# Editing a nanobody against a bacterial toxin

Our target was a bacterial toxin, or possibly one domain of it: MPKYILSTEAQNSLKGIQKFSKENFGKNRTKLYLEELRKQLKALAENPSLGVVREDLKVGFYSHFTGSHTIYYRIPPEYIDIIDVLHQSMDPSRHISN

We started from this nanobody, numbered sequentially along its chain: QVQLVESGGGLVQAGGSLRLSCAASGITSSPNVMAWYRQDPGKQRALVARIYFLGDIDYDDSVKGRFTISRDNAKNTVHLQMNSLKPEDTAVYYCNAIIGLSGRDYWGQGTQVTVSS

Folding the sequences together gives this model.
């Protein structure tokens, strides 16, 4: 079983983050940023309690801030579901479970 | 309908190389995980190598340094480069993918790899 599962929305958001960062900050900085984000996803899967409860969005939802982006997730028994990865300036209520 | 189509298996002499390929079709999102498993007669399928959407990789210890897994997310394709093959690498190899929410997995039909001494 994988340690975390990316939703379709999370996959699309991560592709968008890569594209935006590459266009605005270049290849090397983008590589380092995506590596850090990947490390945060793995750490979260190993210890899902690192995030904060976000029942304001939906029962069973959590978030974990990683600097420029916030990871939104659920905690099923054997892995975590990554619901989305949103830039800190975005309103999660408009992008998650609405 | 989701299909995993495998290719690249066959017969090779010890010390040789093979490249397995598997393409996922009929999907609405990229696989979260693509993997290769092997099955020996009378045993459960065992993980050989696994690669995540963001590029994290797990290898079984017996293949580290000899096998390399890679994926092309745009084509939803996974490859297993098998180098320095040994007779004990002989098995049926299965492509596996985890696609969509809830971690549902899909399997290919399997491809035979035979390594002669």
């Amino acid at each position: 079983m994988p340690k975390y599962i990316l939703s379709t929305e999370a996959q699309n958001s991560l592709k968008g983050i890569q594209k935006f960062s590459k266009e605005n900050f270049g290849k090397n900085r983008t590589k380092l940023y995506l590596e850090e984000l990947r490390k945060q996803l793995k750490a979260l899967a190993e210890n899902p309690s690192l995030g904060v409860v976000r029942e304001d969005l939906k029962v069973g939802f959590y978030s974990h801030f990683t600097g420029s982006h916030t990871i939104y997730y659920r905690i099923p028994p054997e892995y975590i579901d990554i619901i989305d990865v949103l830039h800190q300036s975005m309103d999660p209520s408009r992008h998650i479970s609405n | 309908q989701v299909q995993l189509v495998e290719s690249g298996g066959g017969l090779v002499q010890a010390g040789g190389s093979l490249r397995l390929s598997c393409a996922a079709s009929g999907i609405t999102s990229s696989p979260n995980v693509m993997a290769w498993y092997r099955q020996d007669p009378g045993k459960q399928r065992a993980l050989v190598a696994r690669i995540y959407f963001l590029g994290d990789i797990d290898y079984d210890d017996s293949v580290k340094g000899r096998f390399t897994i890679s994926r092309d997310n745009a084509k939803n394709t996974v490859h297993l480069q098998m180098n320095s093959l040994k007779p004990e690498d002989t098995a049926v190899y299965y492509c596996n993918a985890i696609i969509g929410l809830s971690g549902r997995d899909y399997w290919g039909q399997g491809t035979q790899v035979t390594v002669s001494s």

Every structure here, and every gain, loss or tie, was estimated by computation rather than measured.

## Step 1: Ser29→Gln, Phe53→Lys, Asp56→Gln

With the starting nanobody as our baseline, Ser29→Gln, Phe53→Lys and Asp56→Gln gave a large predicted loss. Ser29, in CDR1, had touched the toxin's Thr8. In CDR2, Phe53 had rested against toxin Leu6, Gln11 and Lys15, while Asp56 formed salt bridges with toxin Arg38 and Lys42. The variant could not be placed reliably, but adding a positive charge and removing a negative one plausibly suited this basic surface poorly.

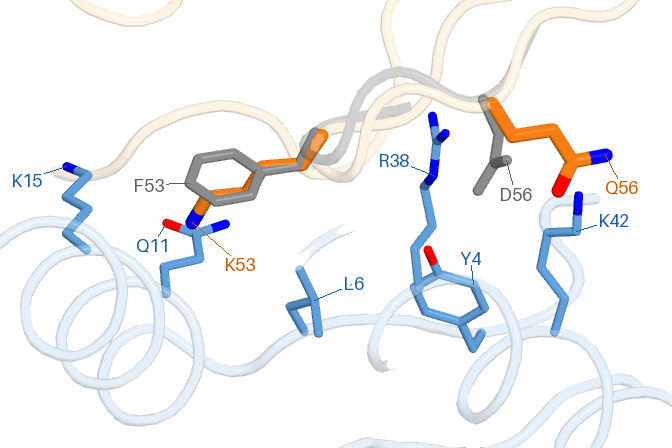
Asp56→Gln and Phe53→Lys are laid onto the earlier pose near toxin Leu6, Lys15, Arg38 and Lys42, with old side chains gray, new ones orange and toxin residues blue. Each close-up shows one of several predicted models, with close polar atoms joined by dashes; the description keeps to bonds found in a majority of the models.

## Step 2: Ser102→Thr

Ser102→Thr, in CDR3, was predicted to be harmless, finishing about level with the baseline. The serine's backbone had hydrogen-bonded to toxin Tyr79, whereas threonine made no lasting contact. So perhaps that bond contributed little. We kept the serine.

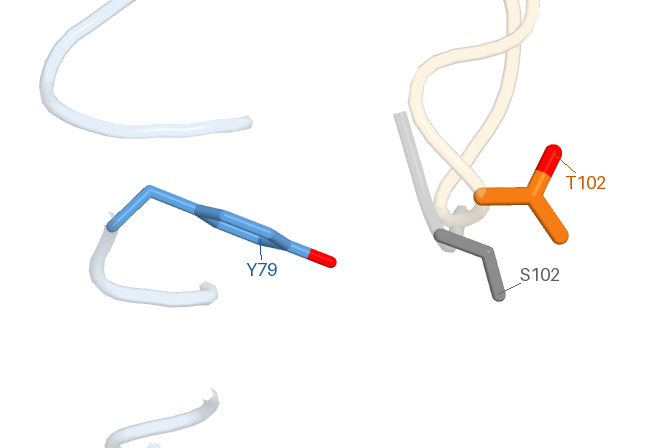
Ser102→Thr is shown beside toxin Tyr79.

## Step 3: Ser29→Phe, Tyr52→Arg

Ser29→Phe with Tyr52→Arg came out far behind in the prediction. Ser29 had met toxin Thr8, and Tyr52, in CDR2, had lain against toxin Pro2. Aromatic rings are good partners for proline, so arginine may have been a poor substitute. Without a dependable structure, though, the added bulk at position 29 was just as suspect.

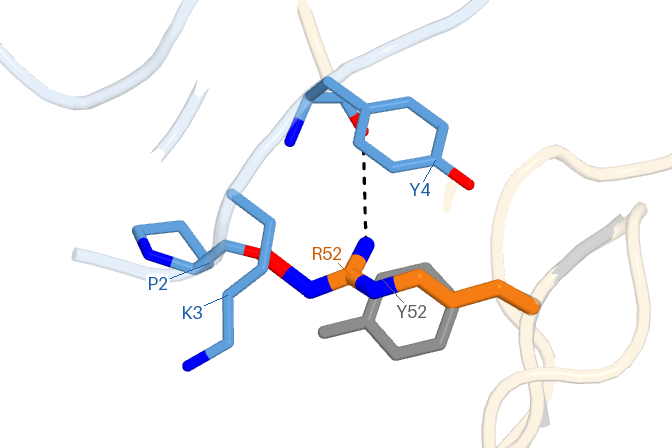
Tyr52→Arg appears with toxin Pro2, Lys3 and Tyr4.

## Step 4: Asn32→Phe

On its own, Asn32→Phe was predicted to diminish binding sharply. This CDR1 asparagine had nestled against Ile5 and Leu6 on a toxin strand and hydrogen-bonded to the backbone of Leu6. A phenyl ring cannot make that bond, and it needs more room. No convincing complex emerged, but we could infer that the site favored a compact polar group.

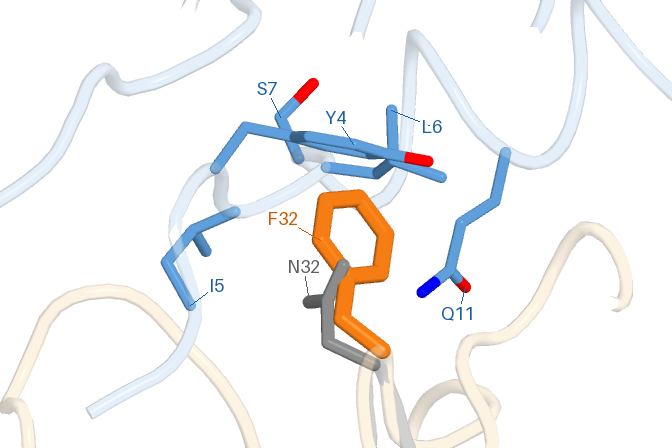
Asn32→Phe is laid onto the earlier pose beside toxin Ile5 and Leu6.

## Step 5: Ser29→Asn, Arg50→Leu

A large predicted loss followed Ser29→Asn and Arg50→Leu. Ser29 had leaned on toxin Thr8, while Arg50, in CDR2, only grazed toxin Met1. Such modest contacts did not explain so large a drop, and the variant's placement was uncertain.

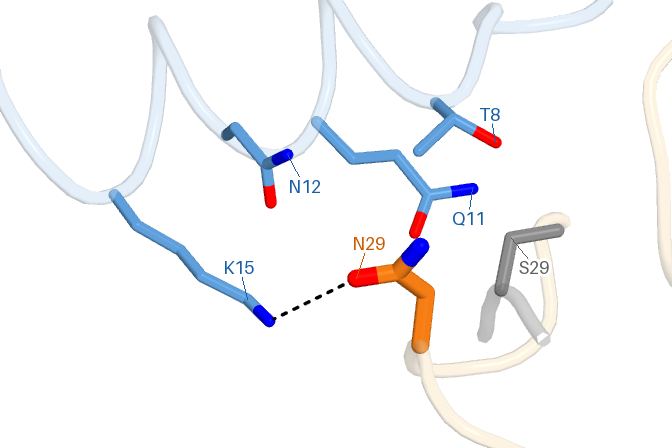
Ser29→Asn is shown with toxin Thr8, Gln11, Asn12 and Lys15.

## Step 6: Gly100→Met, Gly103→Asp

In CDR3, Gly100→Met and Gly103→Asp were together predicted to be harmful. Both glycines had brushed toxin Ile5, and Gly103 also brushed toxin Tyr79. Glycine allows close approaches and unusual backbone angles, so side chains may have crowded or reshaped the loop, though we had no reliable structure to check.

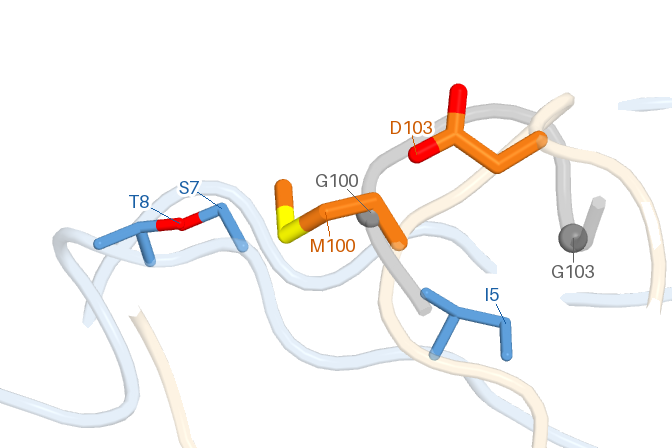
Gly100→Met and Gly103→Asp appear near toxin Ile5, Ser7 and Thr8.

## Step 7: Tyr52→Ile, Ile98→Phe, Leu101→Phe

Next came Tyr52→Ile, Ile98→Phe and Leu101→Phe, which fell far behind in the prediction. Tyr52 and CDR3's Ile98 had both pressed against toxin Pro2, and Leu101 against toxin Ser7. The new contacts could not be established. All the replacements were hydrophobic, which suggested that greasiness alone was insufficient and that shape might matter.

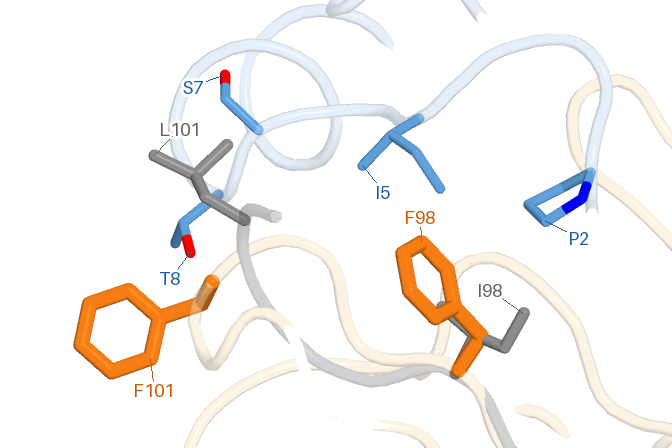
Leu101→Phe and Ile98→Phe are laid onto the earlier pose near toxin Pro2, Ile5, Ser7 and Thr8.

## Step 8: Leu54→Met, Ile98→Val, Leu101→Glu

Leu54→Met, Ile98→Val and Leu101→Glu brought a predicted gain and became the new baseline. In CDR2, Leu54 had touched toxin Leu14 and Arg38. The longer, flexible methionine kept those neighbors and reached toxin Leu41, although the backbone hydrogen bond to Arg38 dropped out.

The smaller Val98 no longer held toxin Pro2 steadily. Glu101 stayed against toxin Ser7 but put its negative charge near toxin Glu9, and the nanobody's Ser102 lost its bond to toxin Tyr79. Better filling of the hydrophobic patch by methionine was a plausible explanation, but no edit was tested alone.

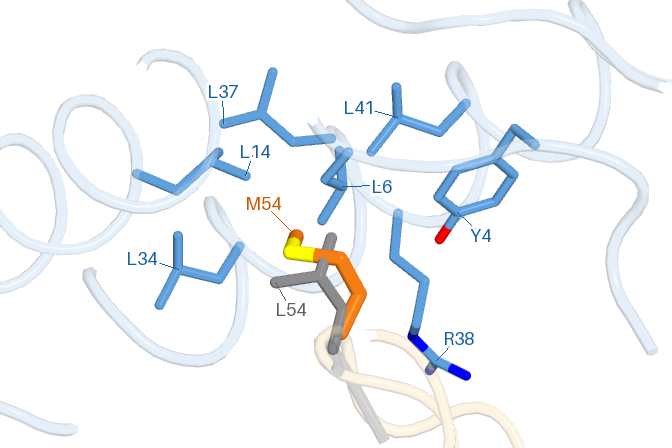
Leu54→Met is shown among toxin residues including Leu14, Arg38 and Leu41.

## Step 9: Val33→Ser

Val33→Ser, in CDR1, was predicted to boost binding, and we carried it forward. Valine had no stable toxin contact in the baseline, and serine only skimmed toxin Pro2.

The interesting changes were nearby. The nanobody's Arg50 settled against that proline, while its Tyr52 met toxin Tyr4 and hydrogen-bonded to the backbone of toxin Lys3. In exchange, Ser29 left toxin Thr8, and Asp56 lost its salt bridge to toxin Arg38. The smaller residue may have let CDR2 sit better along the toxin's N-terminal segment.

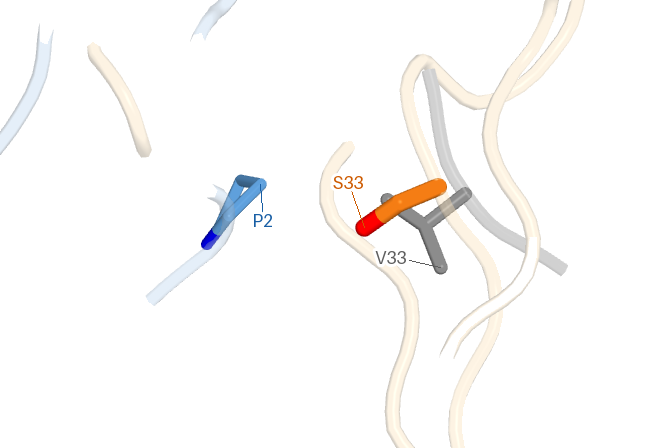
Val33→Ser appears beside toxin Pro2.

## Step 10: Arg50→Phe, Asp56→Ser, Asp58→Asn

Against this baseline, Arg50→Phe, Asp56→Ser and Asp58→Asn were predicted to be very harmful. Arg50 had lain along toxin Met1 and Pro2. Asp56 had touched toxin Tyr4 and Arg38, hydrogen-bonding to the tyrosine, and Asp58 had formed a salt bridge with toxin Lys42. Neutralizing these CDR2 residues may have undone that network, and no trustworthy arrangement replaced it.

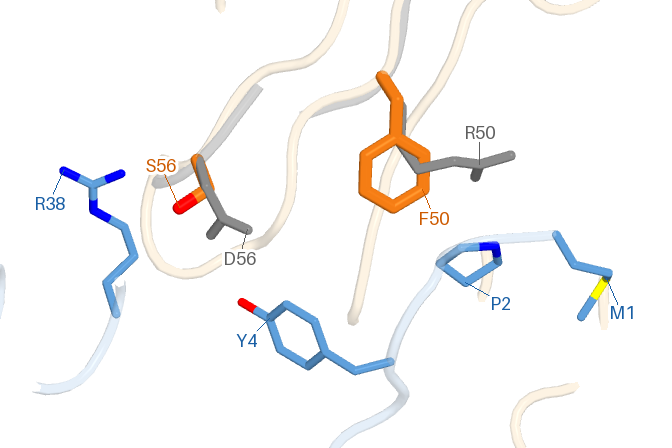
Asp56→Ser and Arg50→Phe are laid onto the earlier pose near toxin Met1, Pro2, Tyr4 and Arg38.

## Step 11: Arg50→Lys, Asp56→Leu

Pairing Arg50→Lys with Asp56→Leu produced a large predicted loss. Lysine kept the charge but lacked the flat end group of the arginine that had met toxin Met1 and Pro2. Leucine roughly kept aspartate's shape but could not hydrogen-bond to toxin Tyr4. Either difference could have mattered, and the modelled complex was too uncertain to tell us which.

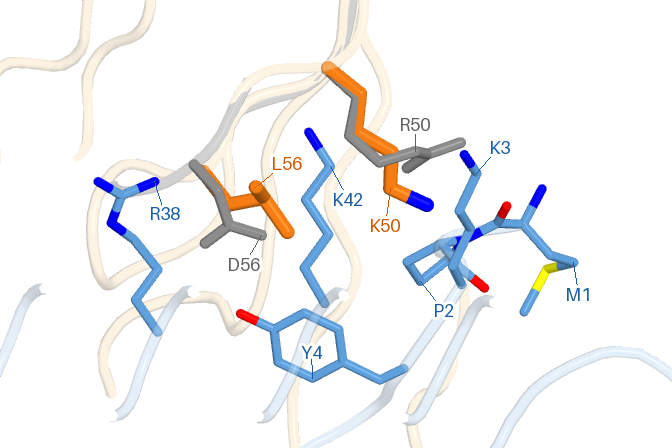
Asp56→Leu and Arg50→Lys are laid onto the earlier pose beside toxin Met1, Pro2, Tyr4 and Arg38.

## Step 12: Ser30→Gln, Pro31→Trp, Asp58→Thr

With Ser30→Gln, Pro31→Trp and Asp58→Thr, the design came out far behind in the prediction. In CDR1, Gln30 touched toxin Gln11 without serine's backbone hydrogen bond, and Trp31, like the proline, hardly reached that residue. Thr58 gave up the salt bridge to toxin Lys42 and merely grazed toxin Met1.

Elsewhere, Phe53 gained toxin Leu14, and Asp56 regained its salt bridge to toxin Arg38. But Arg50 left toxin Met1 and Pro2, and Tyr52 lost its bond to toxin Lys3. The losses apparently weighed more.

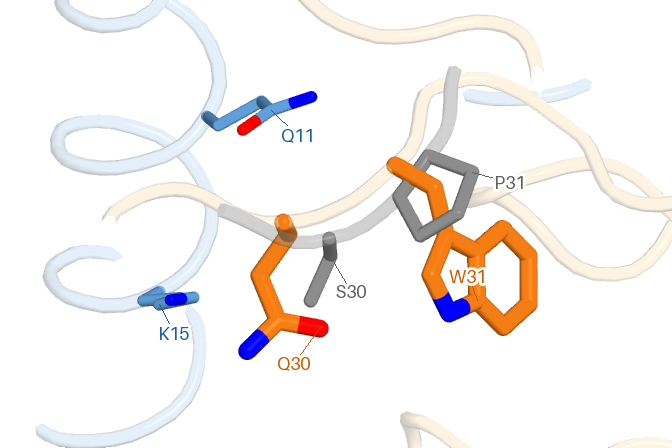
Ser30→Gln and Pro31→Trp are shown with toxin Gln11 and Lys15.

## Step 13: Asp58→Trp

Asp58→Trp alone was predicted to diminish binding greatly. The salt bridge to toxin Lys42 vanished, and tryptophan found no steady partner. Arg50 also released toxin Pro2, while Tyr52 traded toxin Lys3 and Tyr4 for Met1. Ser29's return to toxin Thr8 and a backbone hydrogen bond from Gly55 to toxin Arg38 did not compensate. Here we could pin the loss on position 58, probably through the missing charge, though bulk may have contributed.

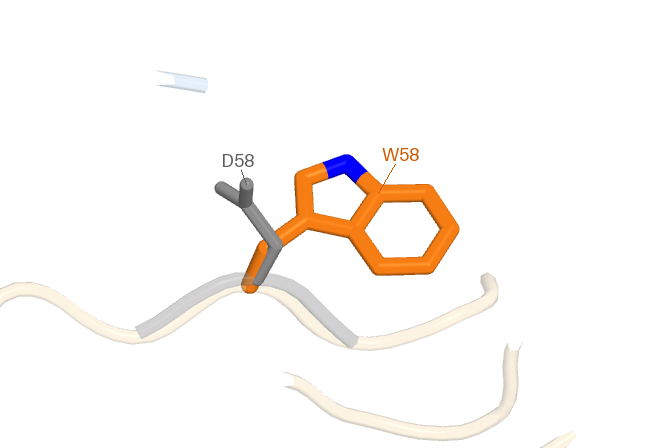
Asp58→Trp is shown with the old nanobody laid onto the new pose and no toxin residue close enough to draw.

## Step 14: Asp56→Ser, Asp58→Asn

Asp56→Ser and Asp58→Asn, this time with Arg50 intact, gave a large predicted loss. The aspartates had engaged toxin Tyr4, Arg38 and Lys42, and their replacements could not be positioned with confidence. Since both were still small and polar, this hinted that the basic patch favored actual negative charge.

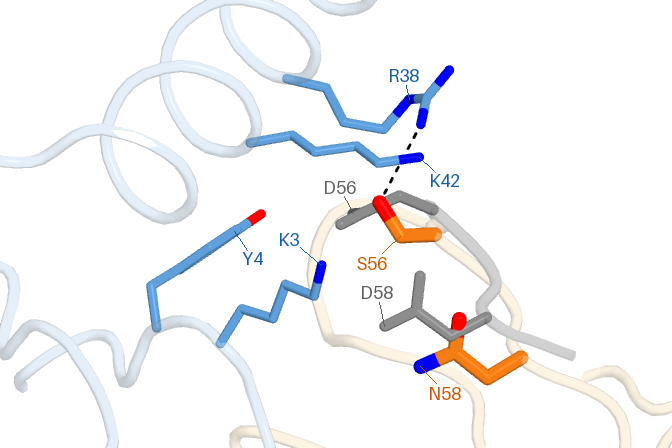
Asp56→Ser and Asp58→Asn appear with toxin Lys3, Tyr4, Arg38 and Lys42.

## Step 15: Asp56→Trp

The single edit Asp56→Trp was predicted to be strongly harmful. Aspartate had hydrogen-bonded to toxin Tyr4 and sat against toxin Arg38. A large neutral ring presumably could not fill that role, although no credible structure showed where it went.

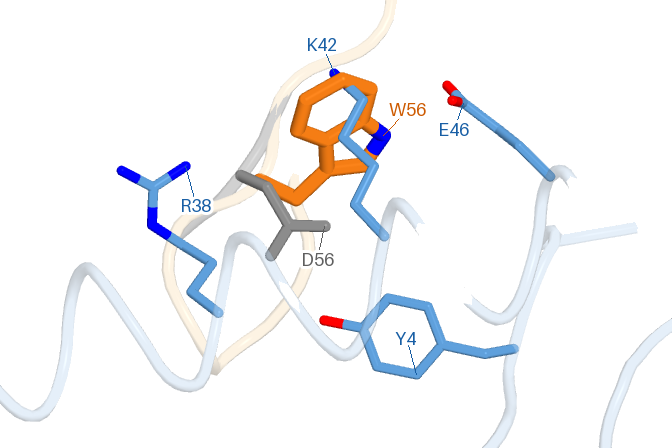
Asp56→Trp is laid onto the earlier pose near toxin Tyr4, Arg38, Lys42 and Glu46.

## Step 16: Ser33→Leu, Glu101→His, Gly103→Trp

Together, Ser33→Leu, Glu101→His and Gly103→Trp came out behind in the prediction. In the baseline, Glu101 had touched toxin Ser7 and hydrogen-bonded to the backbone and side chain of toxin Thr8. Histidine only brushed toxin Ile5 and Tyr79. Trp103 lay against toxin Lys3, Ile5 and Tyr79, where glycine had made little contact, and Asp56 recovered its salt bridge to toxin Arg38.

Leu33, however, lost serine's light touch on toxin Pro2, and the Arg50 and Tyr52 contacts gained in step 9 disappeared. That fitted the idea that position 33 needed to leave room, without isolating it.

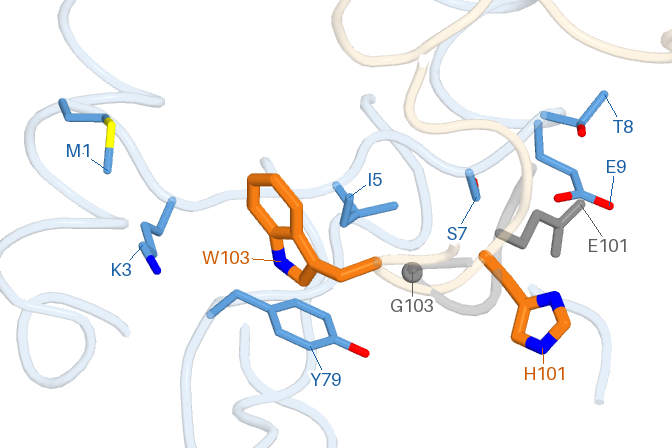
Glu101→His and Gly103→Trp are shown near toxin Lys3, Ile5, Ser7, Thr8 and Tyr79.

## Step 17: Ser30→Ala, Asp105→Glu

Ser30→Ala with Asp105→Glu came out ahead in the prediction and became the baseline. Alanine kept the hydrogen bond to toxin Gln11, which used the nanobody's backbone and needed no hydroxyl. In CDR3, Asp105 had scarcely reached toxin Met1, whereas glutamate, a carbon longer, rested against it. That reach may have helped, but the gain belonged to the pair.

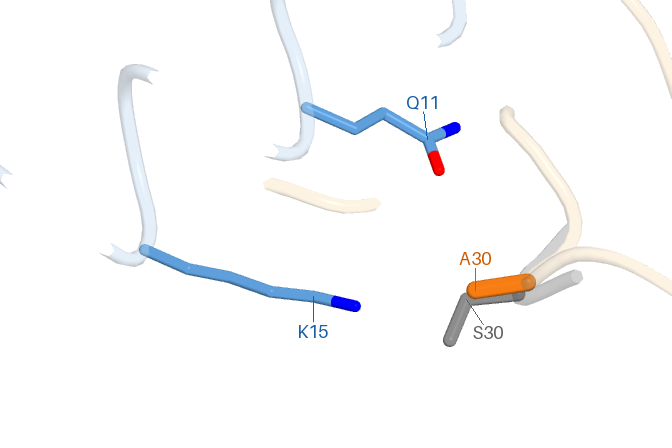
Ser30→Ala appears beside toxin Gln11 and Lys15.

## Step 18: Ser33→Ala, Arg50→Tyr, Asp56→Trp

Ser33→Ala, Arg50→Tyr and Asp56→Trp led to a large predicted loss, so the baseline stood. The nanobody shifted, and Trp56 lodged among toxin Leu6, Leu14, Leu34, Arg38 and Leu41, giving up aspartate's bond to toxin Tyr4. Tyr52 met toxin Leu6 and bonded to the backbone of toxin Tyr4, and Ile57's backbone bonded to toxin Arg38.

But neither Ala33 nor Tyr50 held the toxin's N-terminus. Ala30 lost its bond to toxin Gln11, and Asn32 lost toxin Ile5 and its bond to toxin Leu6. Accommodating tryptophan seemed to come at the expense of CDR1's contacts.

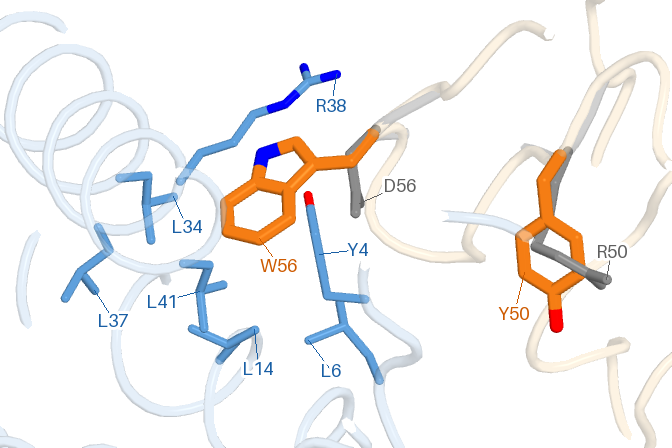
Asp56→Trp and Arg50→Tyr are shown near toxin Leu6, Leu14, Leu34, Arg38 and Leu41, with the old nanobody laid onto the new pose.

## The resulting nanobody

The best design came from step 17 and carried Ser30→Ala, Val33→Ser, Leu54→Met, Ile98→Val, Leu101→Glu and Asp105→Glu: QVQLVESGGGLVQAGGSLRLSCAASGITSAPNSMAWYRQDPGKQRALVARIYFMGDIDYDDSVKGRFTISRDNAKNTVHLQMNSLKPEDTAVYYCNAVIGESGREYWGQGTQVTVSS

It finished far ahead of the start in the prediction, with a moderately confident interface. In this model, Val98 again touched toxin Pro2, and the backbone bonds from Met54 to toxin Arg38 and from Ser102 to toxin Tyr79 were back.

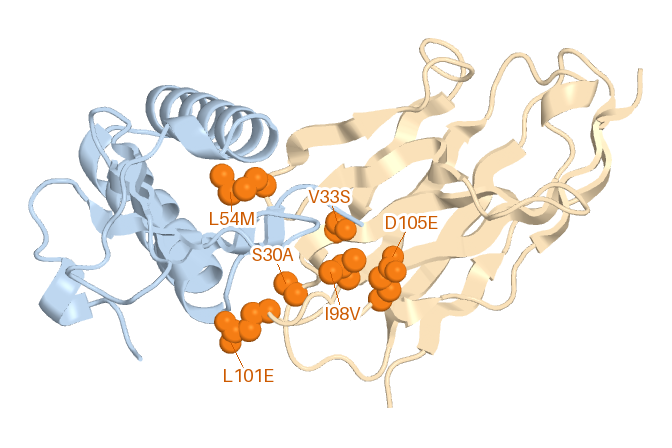
The whole final complex shows the toxin in pale blue, the nanobody in pale orange and the side chains that differ from the start as orange spheres.

## What the predictions favored

So what did this toxin want from a binder? Along its N-terminal segment, the predictions favored close packing and hydrogen bonds to its backbone. The nanobody supplied a compact amide at Asn32, a hydrogen-bonding aromatic at Tyr52, arginine at 50 and the framework's Tyr37, which bonded to toxin Met1. Serine at 33 appeared to leave room for this arrangement, and Ala30 and Glu105 were favored as a pair.

Against the toxin's helices, the favored design offered hydrophobic Phe53 and Met54, followed by aspartates at 56 and 58 facing toxin Tyr4, Arg38 and Lys42. Every variant that replaced either aspartate fell far behind.

The predictions argued most directly against bulky aromatics at nanobody positions 32, 56 and 58. From combined edits only, they also discouraged replacing Ser29, Arg50, Tyr52, Phe53 or the CDR3 glycines. Extra contacts from a large side chain did not pay off when the existing polar network was lost along the way.